Reading a nanobody interface through its substitutions

The starting design is a nanobody set against a polymerase nucleotidyl transferase domain-containing protein from Cytophagales, which it touches with all three CDR loops and part of its framework.

The target sequence, possibly one domain of the protein: MITAVQNKQQVFERVQSHQSALKQFGAARLGLFGSFVRDEQTVDSDVDIVVKFQEGQKKIRNLLDMADYLEALMGRKTDLLTWEGMAEFVRKYVSNEVEFISFTD

The starting nanobody: QVQLVETGGGLVQPGGSLRLSCTASGFTYESKSDHWVRQAPGKGLEWLSSIKQSGGDKSYADSVKGRFTISRDNAKNTLYLQMNSLQPDDTAVYFCARLKRERGILFGAYWGQGTQVTVSS

Modelled complex:
């Protein structure tokens, strides 16, 4: 049974170790923001993730599958935001704190 | 019909305080977070603060940290911005915005109509 992530490092490790599946859903990059990136998470905190898609891969099927996959992977409520679809003020908010998670080739 | 309405703006002297309210009605979507944003005359939008629907996980832009406090009252479905130590460059139209959330995906935002805050002697 997948345990819930408790901190930023666990989020990074899980995303990195499952990057093949995430790339298959069209992810080029994933970033963490919100309380987890600030190390201010509580037992009730969501995991907040932003995705940048590979060119031509932002499709509704990919987005829905990725959201479901990430929630299962993190073991807690997870919210997915697309970089390309966010309002300008949201992009400024996210940009102030986001940490992007390294994918390997 | 989804609606956000800001109130509490007005004219205040430098160093003064105001409390803005944003009342939400007609929402059928699960919201994720509420935001305050302002637009000074001739300027672009400036994000100020956010709060999650649970009342926790608050964030502030550096320009307002320590002076502004975001809060919410879920029973009244109302978002607040307490603004202290106001200065003339805080003069702007202040908007509340609520991020849409559906099935774990955040997309778009609902906006209020804005409320004018003027800081002047």
């Amino acid at each position: 049974m997948i345990t819930a992530v408790q901190n930023k490092q666990q989020v990074f490790e899980r995303v990195q170790s499952h990057q093949s599946a995430l790339k298959q859903f069209g992810a080029a990059r994933l970033g963490l923001f919100g309380s987890f990136v600030r190390d201010e998470q509580t037992v009730d905190s969501d995991v907040d993730i932003v995705v940048k898609f590979q060119e031509g891969q932002k499709k509704i099927r990919n987005l829905l599958d990725m959201a479901d996959y990430l929630e299962a992977l993190m073991g807690r409520k997870t919210d997915l935001l697309t970089w390309e679809g966010m309002a300008e003020f949201v992009r400024k908010y996210v940009s102030n704190e986001v940490e992007f998670i390294s994918f390997t080739d | 019909q989804v609606q956000l309405v800001e109130t509490g703006g007005g004219l205040v002297q430098p160093g003064g305080s105001l409390r803005l309210s944003c009342t939400a009605s007609g929402f059928t979507y699960e919201s994720k977070s509420d935001h305050w944003v302002r637009q000074a005359p001739g300027k672009g939008l400036e994000w100020l603060s956010s709060i999650k629907q649970s009342g926790g996980d608050k964030s502030y832009a550096d320009s307002v940290k320590g002076r502004f406090t975001i809060s919410r009252d879920n029973a009244k479905n109302t978002l607040y911005l307490q603004m202290n130590s106001l200065q003339p460059d805080d003069t702007a139209v202040y908007f509340c915005a609520r991020l849409k959330r559906e099935r774990g995906i955040l997309f778009g935002a609902y906006w209020g109509q804005g409320t004018q805050v003027t800081v002047s002697s």

Numbering is sequential along each chain and follows no antibody scheme. In CDR3, G104 and L106 form backbone hydrogen bonds with target L80, and I105 rests on target L63, L64 and A67. Binder K32, K52 and R101 face the target's acidic D46, D48 and D79, while binder H35, V37, A97, L99, A109 and W111 surround target F89.

All structures and outcomes here are computed predictions, untested by experiment. Each trial is compared with the incumbent, the best design so far.

What happens with S to W at position 54, K to V at 100 and L to M at 106? Predicted affinity holds level, so the start stays. W54 reaches target D44 and S45, V100 makes no steady contact, and M106 keeps the backbone bond to target L80 but leaves D79.

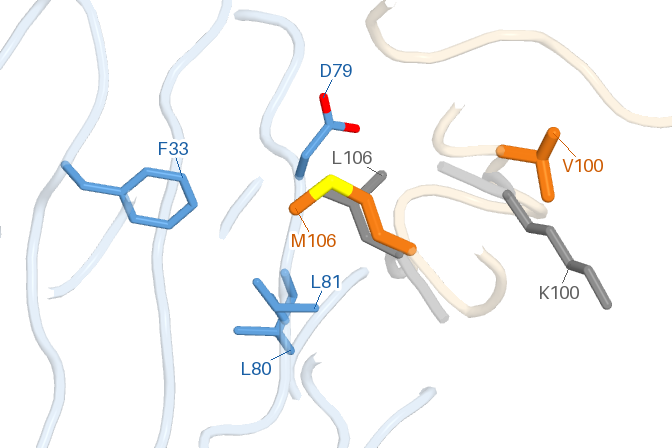
L to M at 106 and K to V at 100, with old side chains gray, new ones orange, and target residues including D79, L80 and L81 blue. The close-ups each come from a single predicted structure, whose polar contacts are dashed; the text goes by what most predictions agree on, which may be fewer bonds.

And S to W at position 54 alone? It is predicted to be neutral. The ring again meets target D44 and S45, but binder E30 and K32 lose salt bridges, perhaps cancelling the gain.

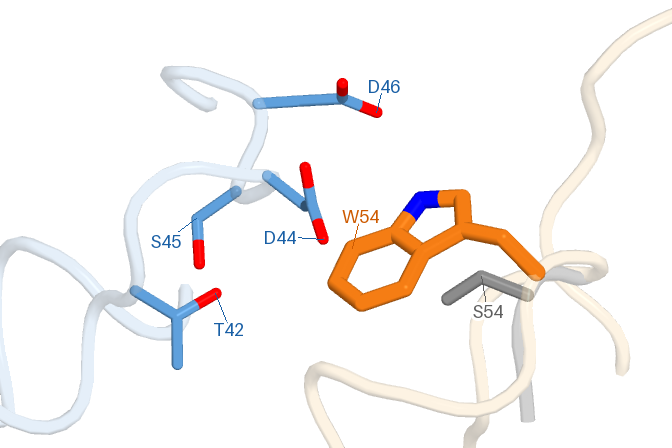
S to W at 54, with target D44, S45 and D46.

What about R to Y at position 103, G to L at 104 and A to I at 109? The variant is predicted to bind worse and cannot be placed reliably. Larger side chains may crowd the places where G104 meets target L80 and A109 meets target F89.

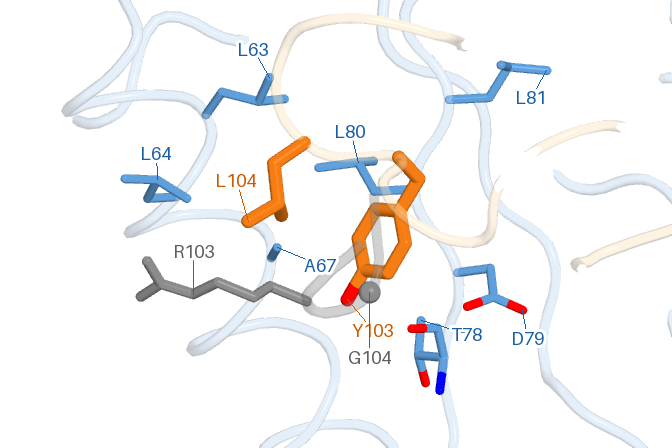
R to Y at 103 and G to L at 104, overlaid on the incumbent's pose by target L64, A67 and L80.

How do S to R at position 50, K to G at 52 and L to E at 106 fare? Predicted affinity decreases, and the pose is uncertain. Glycine cannot replace K52's salt bridge to target D48, and E106 would bring negative charge toward target D79.

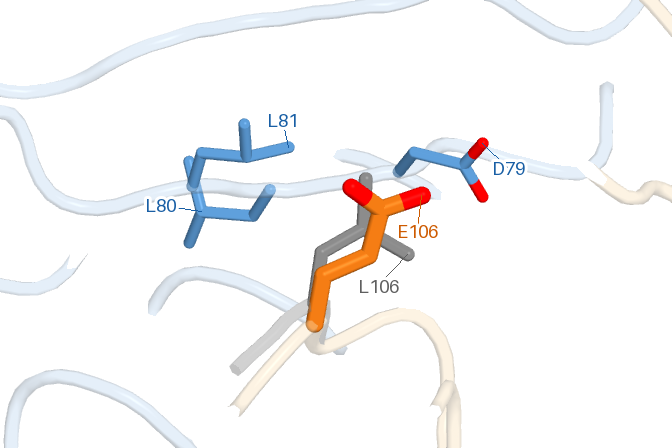
L to E at 106, with target D79, L80 and L81.

Does S to T at position 50 matter? The substitution is predicted to be neutral. Both small hydroxyl side chains lie against target Y93.

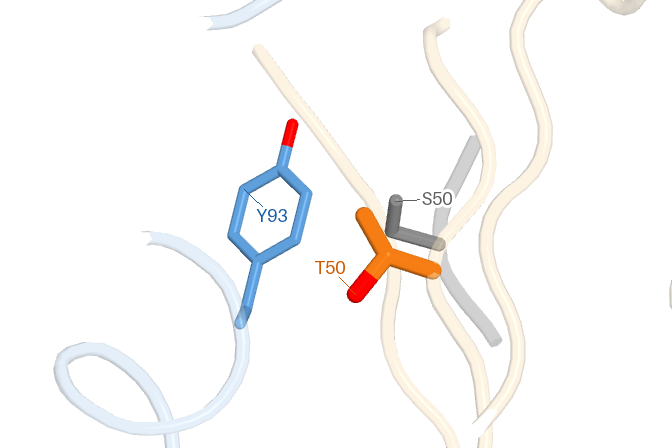
S to T at 50, with target Y93.

What does K to R at position 32 do? Predicted affinity is about the same. Arginine keeps the positive charge and the salt bridges to target D46 and D79, though it loses D48 and sits near the like-charged target K77.

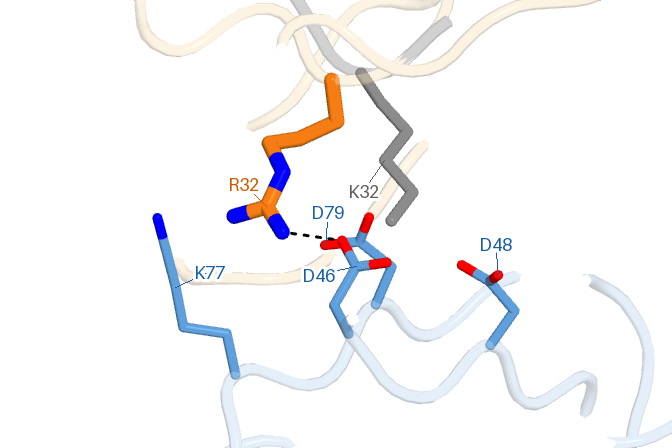
K to R at 32, with target D46, D48, K77 and D79.

What follows from A to W at position 97, R to A at 101 and G to Y at 104? The set is predicted to be deleterious, with no dependable pose. Alanine cannot form R101's salt bridge to target D79, and the new rings may not fit where small residues sat.

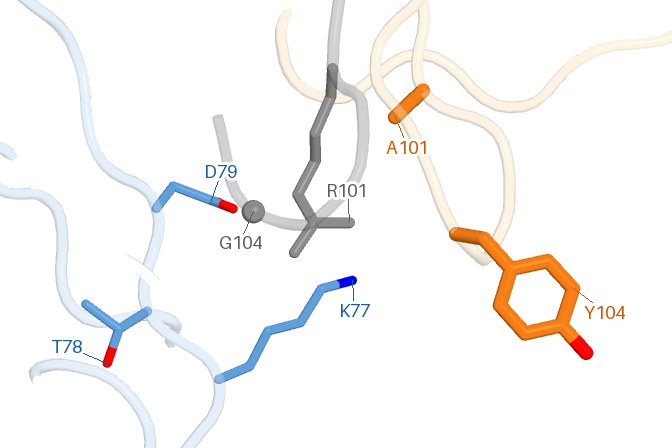
G to Y at 104 and R to A at 101, overlaid on the incumbent's pose by target K77, T78 and D79.

How about H to N at position 35, D to W at 57 and R to H at 101? This variant is predicted to bind worse, and its placement is unclear. It may miss H35's packing against target F89 and Y93, or the salt bridges from D57 and R101 to target R38 and D79.

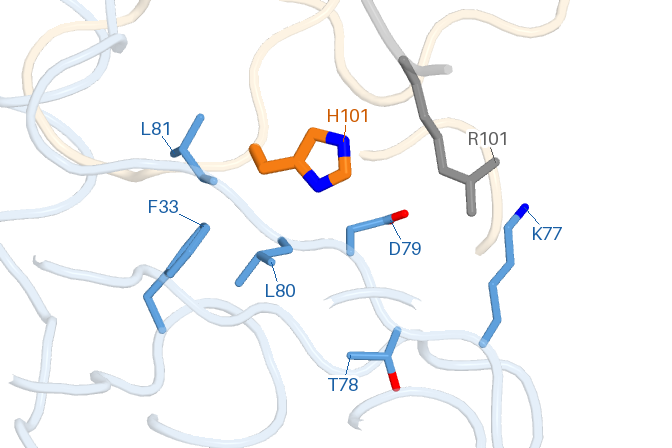
R to H at 101, overlaid on the incumbent's pose by target K77 and D79.

What if K to F at position 32 joins S to W at 54 and L to M at 106? Predicted affinity increases, and this becomes the incumbent. F32 gives up lysine's salt bridges and has no steady contact, while binder K52 picks up target D46 and D79. W54 only grazes the target, and M106 holds target L80 and L81. The earlier neutral trial containing W54 and M106 points toward F32, perhaps because it leaves the acidic patch to K52, but no variant isolates it.

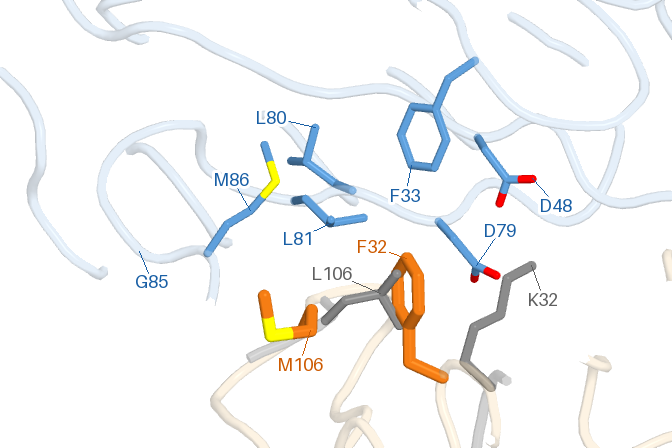
L to M at 106 and K to F at 32, with target D48, D79, L80 and L81.

Where do D to S at position 57, R to M at 101 and G to P at 104 lead? Predicted affinity decreases sharply, and no clear pose emerges. Proline lacks an amide hydrogen and constrains the backbone, which could disrupt pairing with target L80. Methionine also forfeits the salt bridge to target D79.

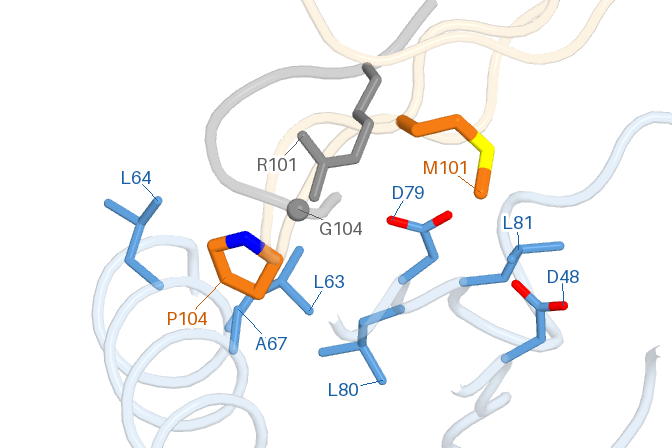
R to M at 101 and G to P at 104, overlaid on the incumbent's pose by target D79 and L80.

What comes of Q to E at position 53, W to S at 54 and K to V at 100? The variant is predicted to bind better, and all three substitutions carry forward. None of the new residues touches the target steadily, so direct contacts do not explain the gain.

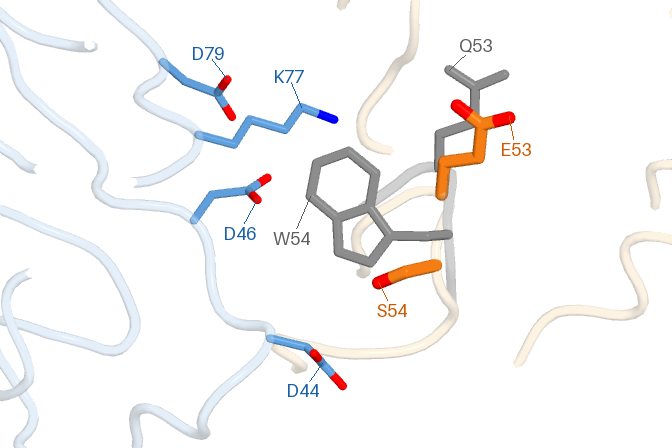
W to S at 54 and Q to E at 53, with target D44, D46 and K77.

How does this incumbent take K to R at position 58, R to W at 101 and G to Y at 108? The result is predicted to bind far worse and has no trustworthy pose. In the incumbent, R101 bridges to target E71 and D79 and hydrogen-bonds to the backbone of target T78. Losing that network is a plausible cause.

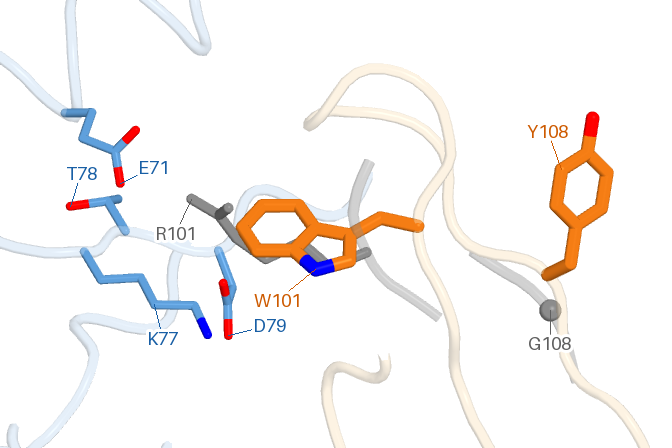
R to W at 101 and G to Y at 108, overlaid on the incumbent's pose by target E71, T78 and D79.

And A to N at position 97, R to S at 103 and G to N at 104? Together they are predicted to be strongly deleterious, leaving the pose unresolved. Serine is probably too short to replace R103, which lies on target L64 and pairs with target D68. N97 would also put a polar group against target F89.

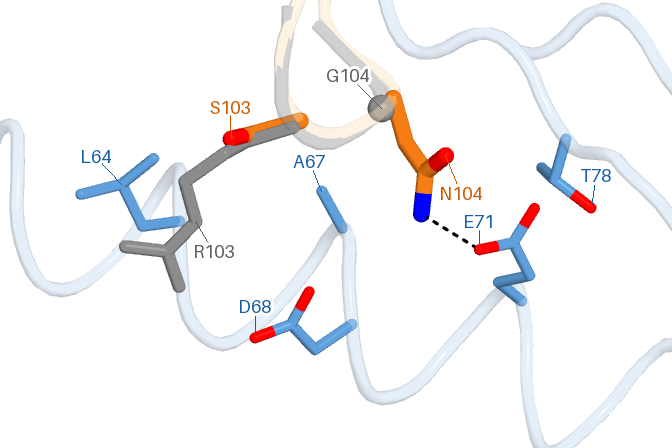
G to N at 104 and R to S at 103, with target L64, A67 and D68.

What is the effect of S to W at position 59, L to N at 99 and G to W at 104? Predicted affinity decreases steeply, and the pose shifts. W104 gains packing against target L63, A67 and L80 but loses the backbone bond. W59 trades target R38 for Y93 and E97, and N99 only brushes target V90, where leucine packed. New contacts need not repay those they displace.

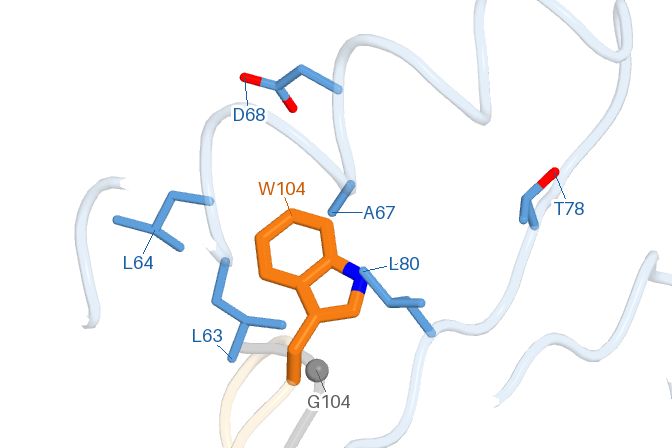
G to W at 104, with the old binder overlaid on the new pose by target L63, A67 and L80.

What about E to W at position 53, V to P at 100 and M to I at 106? This variant is predicted to bind far worse. Positions 53 and 100 still lack steady contacts, and I106 keeps methionine's partners. Hydrogen bonds to target K77 and S35 vanish elsewhere, possibly reflecting altered loop shapes.

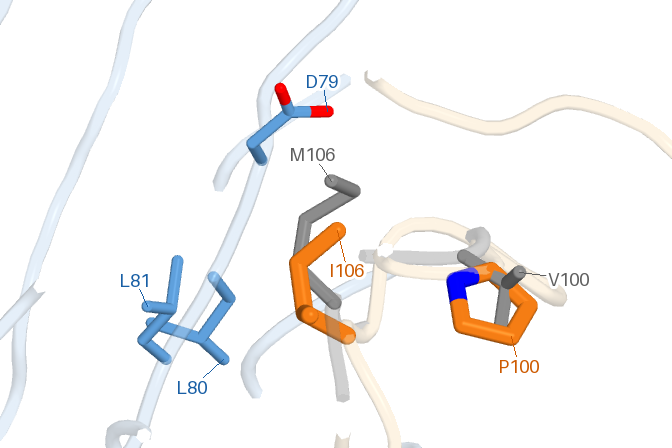
M to I at 106 and V to P at 100, with target D79, L80 and L81.

How do S to F at position 31, S to Y at 59 and L to D at 99 compare? They are predicted to be highly deleterious, with no reliable placement. The serines' hydrogen bonds to target K77 and R38 may be lost, and aspartate would set a charge against the nonpolar target V90.

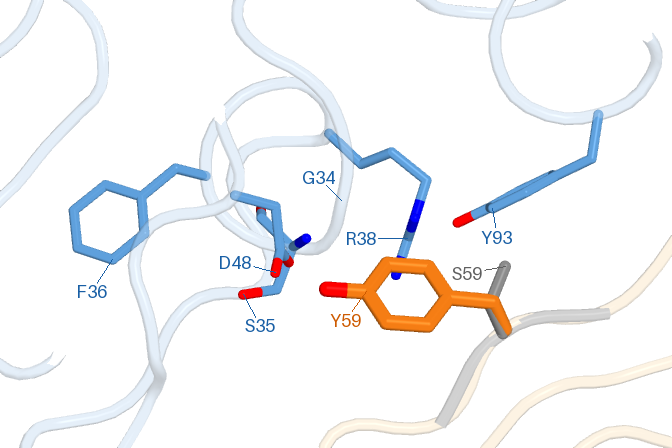
S to Y at 59, overlaid on the incumbent's pose by target R38 and Y93.

What does S to W at position 54 do in this background? It is predicted to be beneficial and is kept. Where serine had no steady contact, tryptophan lies on target D44 and S45 and hydrogen-bonds to target D46. That bond is absent when the same substitution is made in the start, which may explain the different outcome.

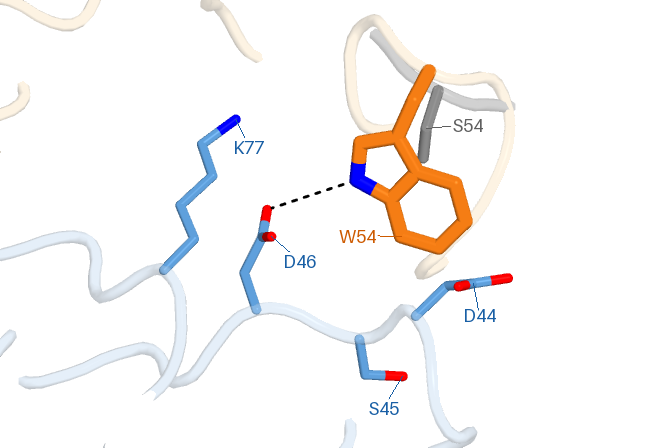
S to W at 54, with target D44, S45, D46 and K77.

Does M to I at position 106 matter on its own? Predicted affinity decreases greatly. Contacts with target D79, L80 and L81 persist, so they do not explain it. Since leucine and methionine are both tolerated, isoleucine's branch next to the backbone may strain the pairing with target L80.

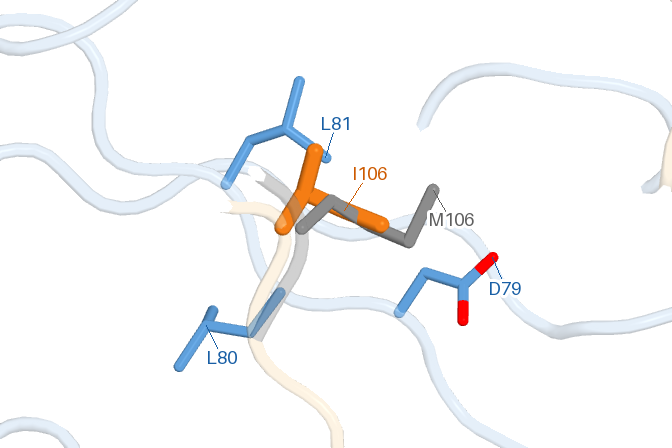
M to I at 106, with target D79, L80 and L81.

The best design carries K to F at position 32, Q to E at 53, S to W at 54, K to V at 100 and L to M at 106. It has a confidently modelled interface and is predicted to bind far better than the start.

Its sequence: QVQLVETGGGLVQPGGSLRLSCTASGFTYESFSDHWVRQAPGKGLEWLSSIKEWGGDKSYADSVKGRFTISRDNAKNTLYLQMNSLQPDDTAVYFCARLVRERGIMFGAYWGQGTQVTVSS

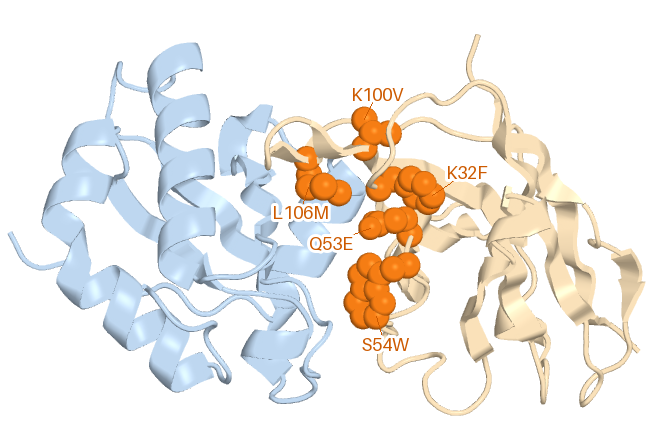
The final complex, with the target pale blue, the binder pale orange and side chains that differ from the start as orange spheres.

The predictions favor a CDR3 that pairs its backbone with target L80, using glycine at 104 and methionine at 106, while I105 covers the neighboring target helix. They favor positive side chains at 52, 101 and 103 facing the target's acidic residues, and a largely nonpolar surface, including V37, W47, A97, L99, A109 and W111, around target F89, V90 and Y93. Small polar residues at 31, 57 and 59 supply hydrogen bonds, and E53 pairs with target K77 in the final model. Tryptophan at 54 is favored once F32, E53, V100 and M106 are present.

The clearest substitution to avoid is isoleucine at 106. The predictions also disfavor replacing G104 or R101 and putting polar residues at 97 or 99, although those changes are seen only alongside others.